# Nanobody substitutions against 14 kDa phosphohistidine phosphatase

The target is 14 kDa phosphohistidine phosphatase: MAAAEAEALGRVADVEIDGGGVFKYVLLRVRPRRAGAAGKEVVRGHGWAEYHADIYDKAAAELERQGLDCECLGGGRISHQHEEKKIHVYGYSVGFGRANHSVTTEKLKAKYPDYEITWADEGY

The starting nanobody, numbered sequentially rather than by an antibody scheme, is: QWQLVESGGGLVQAGGSLRLSCTASGFTFSENNFGWYRQTAGNEREWVAFITKGGYTIYADSVKGRFTISRDNAKNTVYLQMNSLKPEDTAVYYCATVVSIGGPEYLYWGQGTPVTVSS

All structures and binding outcomes here are computed, not measured.

## P104N

What happens when P104, in the binder's CDR3, becomes asparagine?

Predicted affinity increases greatly, and this design becomes the baseline for further substitutions. Proline rests against target Y124. Asparagine keeps that contact and adds a hydrogen bond to target R77, which proline's side chain cannot make. Nearby, the backbone of binder E105 gains a hydrogen bond to target Y124, while binder S100 loses its bonds to target K24 and E50. The gain may reflect both the new polar contact and a loop freed from proline's constraint.

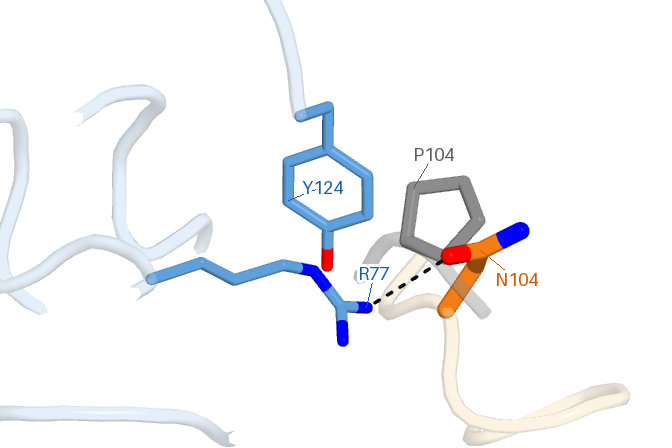
P104N with target R77 and Y124, showing the old side chain in gray, the new one in orange and target residues in blue. In every panel, a dashed line is a polar contact in that particular model; a bond that most other predictions lack is treated as absent in the text.

## N33M

How does methionine fare in place of N33 in the binder's CDR1?

It is computed to be about neutral, so the baseline keeps N33. Asparagine only grazes target Y51 and A53, whereas methionine settles against A53. Elsewhere, two hydrogen bonds appear and some packing on target C72 and F96 disappears, so gains and losses may cancel.

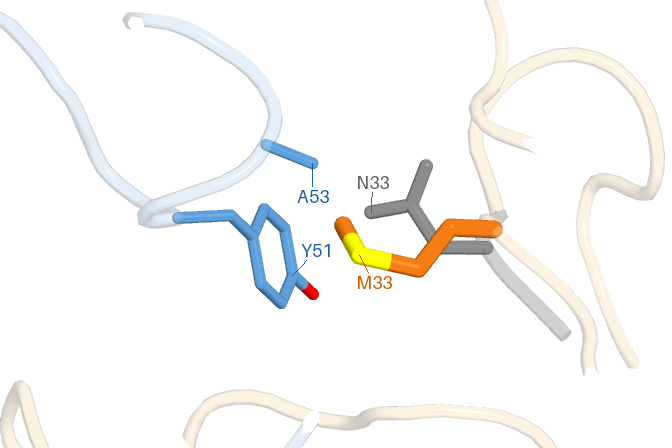
N33M with target Y51 and A53.

## I58A

What does trimming I58 to alanine do in the binder's CDR2?

It is predicted to boost binding, and A58 joins the baseline. Isoleucine touches target C72 and F96, while alanine reaches only F96. The backbone of neighboring binder T57 gains a hydrogen bond to target Y56, and binder E105 gains a salt bridge to target K24 while giving up some other contacts. A smaller side chain plausibly lets this stretch of CDR2 sit closer to the target.

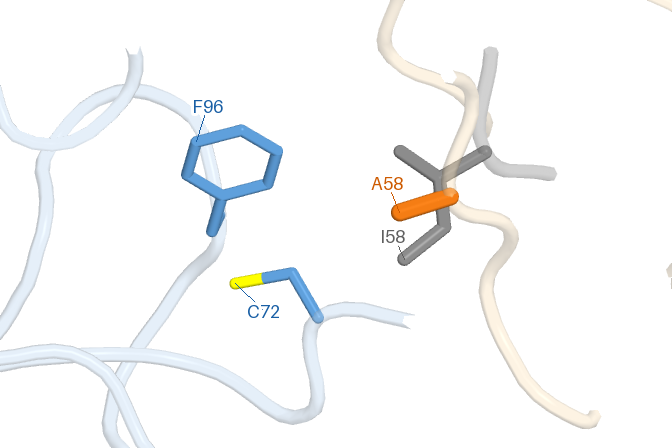
I58A with target C72 and F96.

## F50L

How does leucine compare with F50 in the binder's CDR2?

Predicted affinity decreases, and F50 stays. Both side chains lie against G95 and F96 in a target loop, so the contacts alone do not explain the drop. A flat aromatic ring may cover the glycine backbone and adjacent phenylalanine more fully than a branched chain can.

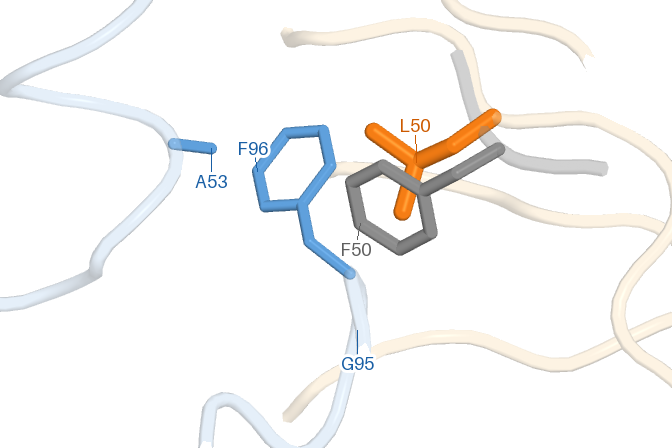
F50L with target A53, G95 and F96.

## G54L

What follows when G54 in the binder's CDR2 becomes leucine?

The substitution is computed to be favorable and is carried forward. Glycine makes a backbone hydrogen bond to D57 on a target helix, and leucine replaces that bond with side-chain packing on the same residue. Although aspartate is charged, covering more of the helix surface here appears to be worth more than the lost bond.

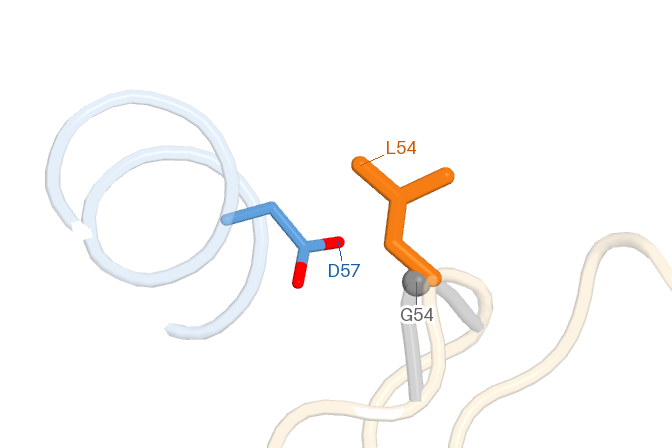
G54L with target D57.

## V99M

What is the effect of methionine at V99 in the binder's CDR3?

Predicted affinity is essentially unchanged, and the baseline retains valine. Either residue only brushes target Y51. The longer chain finds no new partner, which suggests that this position contributes little directly to the interface.

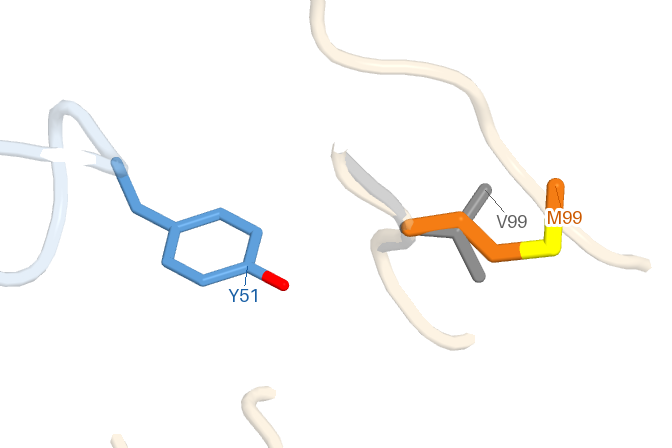
V99M with target Y51.

## V98T

What if V98 in the binder's CDR3 becomes threonine?

This is expected to neither help nor hurt, so V98 remains. Threonine has nearly the shape of valine and leans on target Y51 as valine does, so a hydroxyl seems acceptable at this size. The salt bridge between binder K53 and target D54 disappears without an evident net cost.

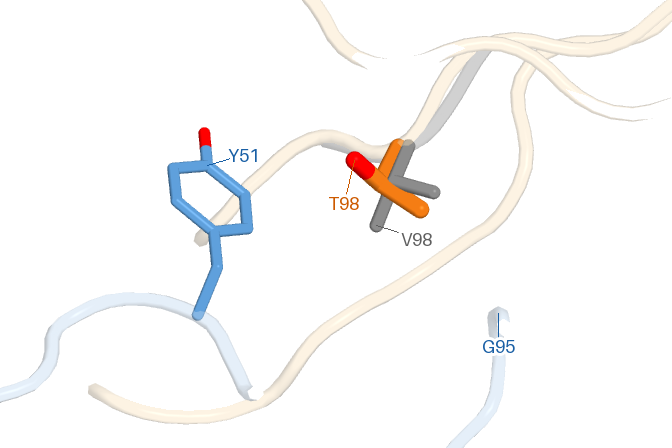
V98T with target Y51 and G95.

## T57G

How does the design respond when T57 in the binder's CDR2 becomes glycine?

Computed binding holds about level, and the substitution is not kept. This position forms its hydrogen bond to target Y56 through the backbone, and glycine preserves it. The threonine side chain therefore appears dispensable.

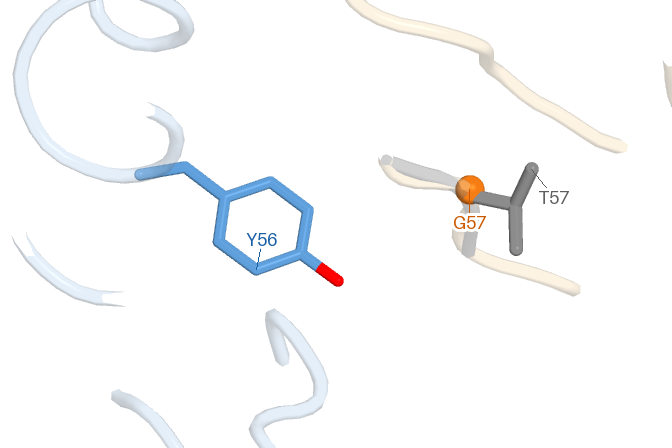
T57G with target Y56.

## L54I

What comes of exchanging the binder's L54 for its isomer, isoleucine?

The exchange is predicted to diminish binding, so leucine stays. Both residues contact target D57, but with isoleucine, binder N33 loses its packing on target A53 and binder S100 loses its backbone hydrogen bond to target Y51. Binder D61 also comes near the similarly charged target E71. Branching next to the backbone may shift how the nanobody sits.

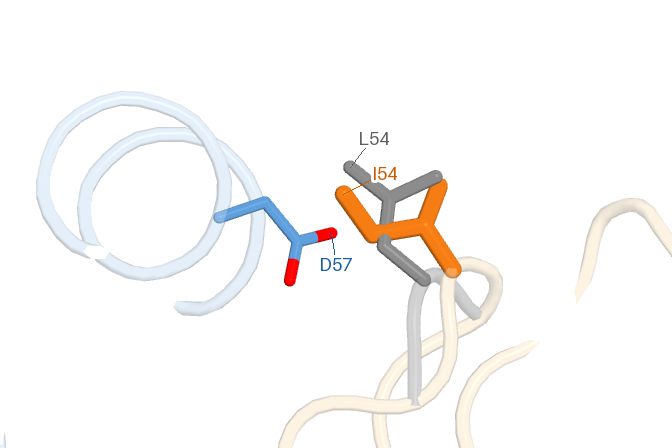
L54I with target D57.

## Y56R

How does arginine fare at Y56 in the binder's CDR2?

It is computed to be unfavorable, and the baseline keeps tyrosine. The binder's tyrosine lies along target helix residues Y56, D57, A60 and A61 and forms a hydrogen bond to target E64. Arginine makes salt bridges to target D57 and E64 but no longer touches A61, and binder N33 comes off target A53. Complementary charge apparently fails to make up for the ring, perhaps because a flexible, charged chain is costly to immobilize and strip of water.

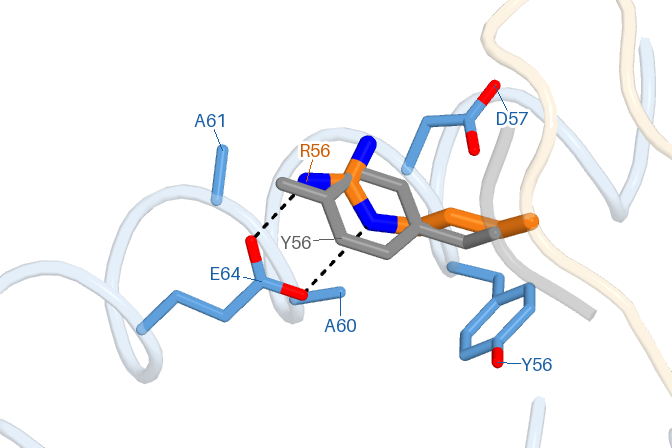
Binder Y56R with target Y56, D57, A60, A61 and E64.

## Y56H

What does histidine do in place of the binder's Y56?

Predicted affinity stays about the same, and the baseline is unchanged. Histidine sits against target Y56, D57 and A60 and forms hydrogen bonds to target D57 and E64. Like arginine, it misses target A61, so that contact alone is unlikely to be decisive. A ring bearing a polar group seems to be what suits this helix face.

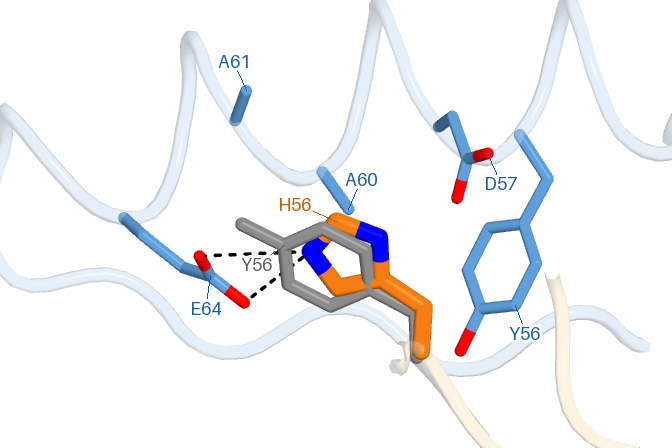
Binder Y56H with target Y56, D57, A60, A61 and E64.

## T52R

What happens when T52 in the binder's CDR2 becomes arginine?

Predicted affinity decreases sharply, and T52 is retained. Threonine nestles among target A53, Y56 and D57, with a hydrogen bond to D57. The arginine design cannot be placed reliably on the target, so its contacts are unknown. A reasonable inference is that this snug site has no room for so long a side chain.

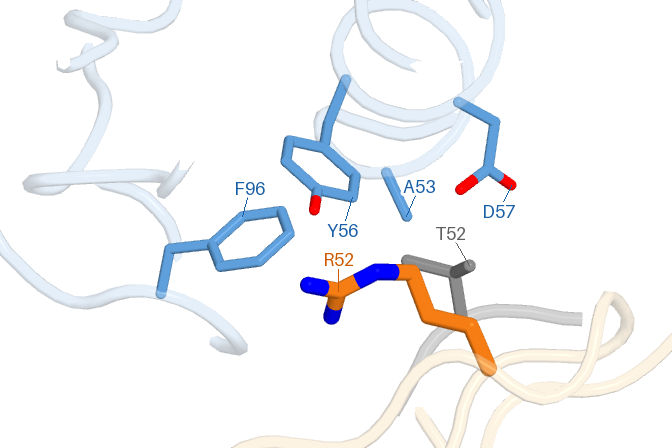
T52R with target A53, Y56, D57 and F96.

## A58V

How does valine compare with the binder's A58?

The two are computed to bind about equally well, so alanine stays. Valine keeps the contact with target F96 and adds one with target Y56. In exchange, hydrogen bonds from binder T57 to target Y56 and from binder W47 to target G95 are lost, as is the packing of binder N33 on target A53. The extra surface may just offset these losses.

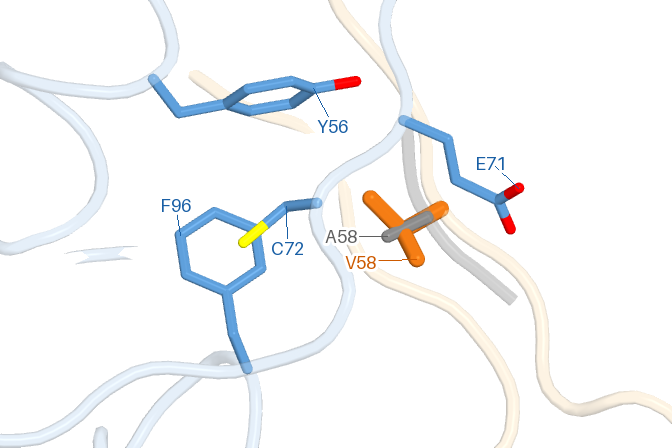
A58V with target Y56, E71, C72 and F96.

## V98W

What is the effect of tryptophan at the binder's V98?

It is expected to hurt binding severely and is not adopted. Tryptophan retains valine's contact with target Y51 and extends to target G95. Meanwhile, binder W47 loses its hydrogen bond to that glycine's backbone, binder F50 loses its packing there, and binder T52 comes away from target A53. The bulky ring seems to displace neighbors that already serve this loop.

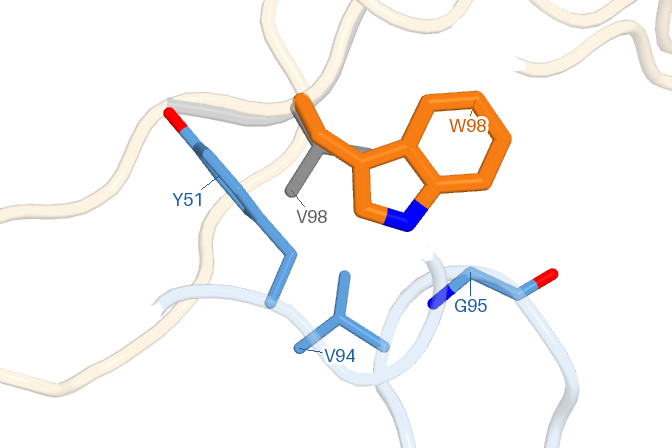
V98W with target Y51, V94 and G95.

## V98Y

What about tyrosine in place of the binder's V98?

Tyrosine is predicted to diminish binding, though less than tryptophan, and valine remains. It reaches beyond target Y51 to V94 and G95, but packing is lost between binder N33 and target A53 and between binder E105 and target K24. With threonine tolerated and both aromatics disfavored, size is the likely constraint.

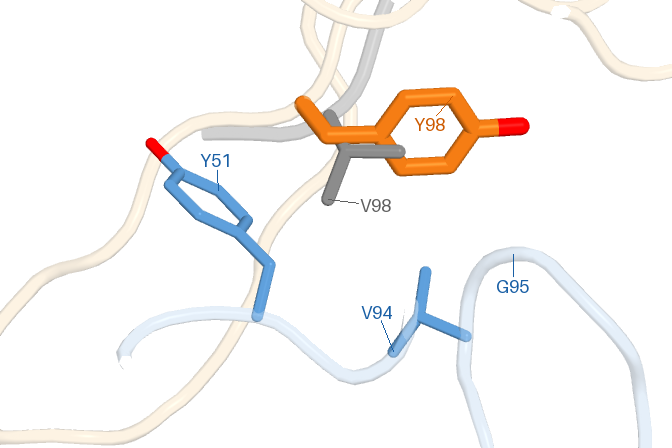
V98Y with target Y51, V94 and G95.

## T57A

What does alanine do at the binder's T57?

Its predicted effect is negligible, and the baseline keeps threonine. The backbone hydrogen bond to target Y56 persists, and the backbone of binder Y59 gains one to target E71 without a clear benefit. As with glycine, the main chain seems to do the work here.

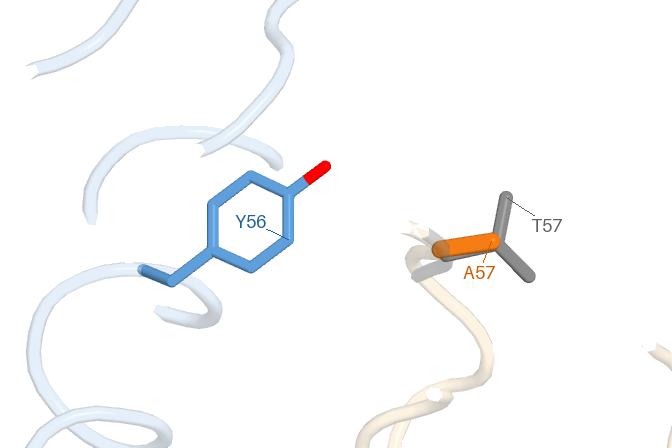
T57A with target Y56.

## S100R

How does the design respond to arginine at S100 in the binder's CDR3?

The substitution is computed to be unfavorable, so serine stays. Serine lies against target E50 and Y51, with a backbone hydrogen bond to Y51. Arginine keeps the packing and forms a salt bridge and a hydrogen bond with target E50, but it also brings positive charge near target K24. Binder G103 loses its backbone hydrogen bonds to target K24 and R77. Repulsion and a disturbed loop probably outweigh the new ion pair.

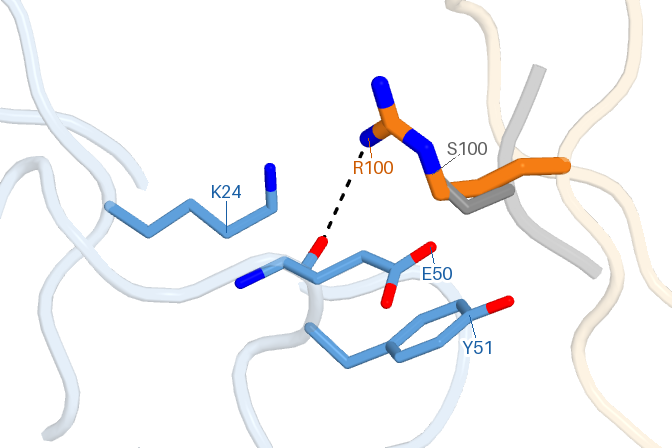
S100R with target K24, E50 and Y51.

## A58L

What if the binder's A58 becomes leucine?

Predicted affinity decreases, and alanine is kept. Leucine touches target Y56 and C72 in addition to F96. Binder N33 and T52 both lose their packing on target A53, and binder W47 loses its hydrogen bond to target G95. Leucine and isoleucine both reach target C72 and both trail alanine, while valine does neither, suggesting that a chain this large props CDR2 away from the target.

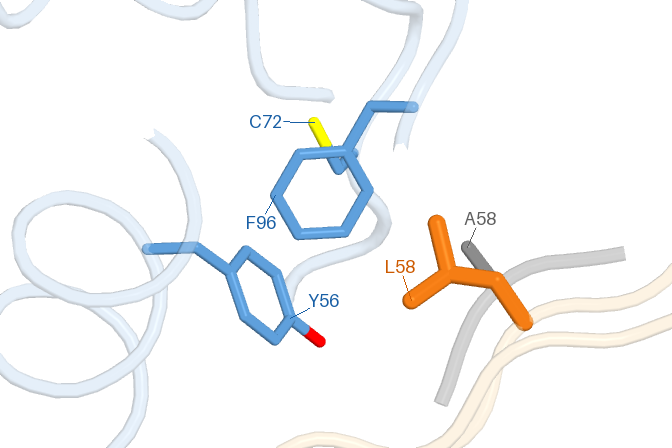
A58L with target Y56, C72 and F96.

## The resulting design

Which design comes out best overall?

The nanobody carrying G54L+I58A+P104N leads, with a large increase in predicted affinity over the start and a confidently modelled interface.

Its sequence is: QWQLVESGGGLVQAGGSLRLSCTASGFTFSENNFGWYRQTAGNEREWVAFITKLGYTAYADSVKGRFTISRDNAKNTVYLQMNSLKPEDTAVYYCATVVSIGGNEYLYWGQGTPVTVSS

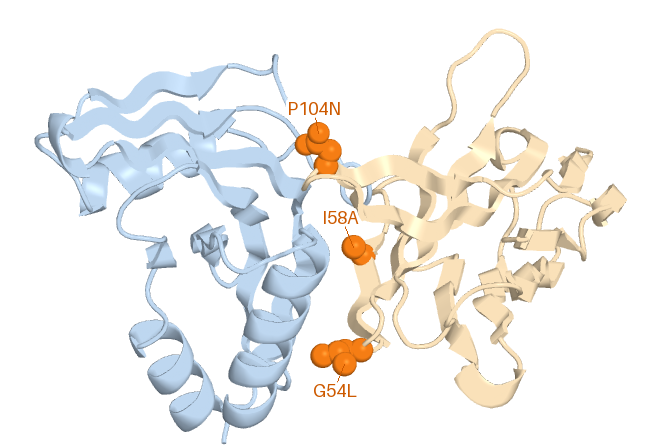
The whole final complex, with the target in pale blue, the binder in pale orange and the side chains of G54L+I58A+P104N as orange spheres.

## What does this target want from a binder?

The predictions favor an interface carried mainly by CDR2 and CDR3. Against the target helix bearing A53, D57 and E64, they favor compact, polar T52 on the binder, leucine over glycine or isoleucine at 54, and a hydrogen-bonding ring, tyrosine or histidine, at 56. Beside target G95 and F96, they favor an aromatic residue at binder position 50 and a small one, alanine or valine, at 58.

In CDR3, the predictions favor valine or threonine at 98 and serine at 100, both against target Y51, and asparagine at 104 to engage target R77 and Y124. Binder E105 contacts target K24, Y51, H52, V94 and Y124, while binder K53 and K64 pair with target D54 and E71, respectively, although no substitution tests these three binder residues. Binder positions 33, 57 and 99 tolerate the alternatives tried.

The binder substitutions to avoid, according to the predictions, are above all arginine at 52 and tryptophan at 98. Also disfavored are tyrosine at 98, leucine at 50, leucine or isoleucine at 58, and arginine at 56 or 100. On this surface, an added salt bridge or a larger side chain is not by itself expected to help, particularly when it unsettles neighboring contacts.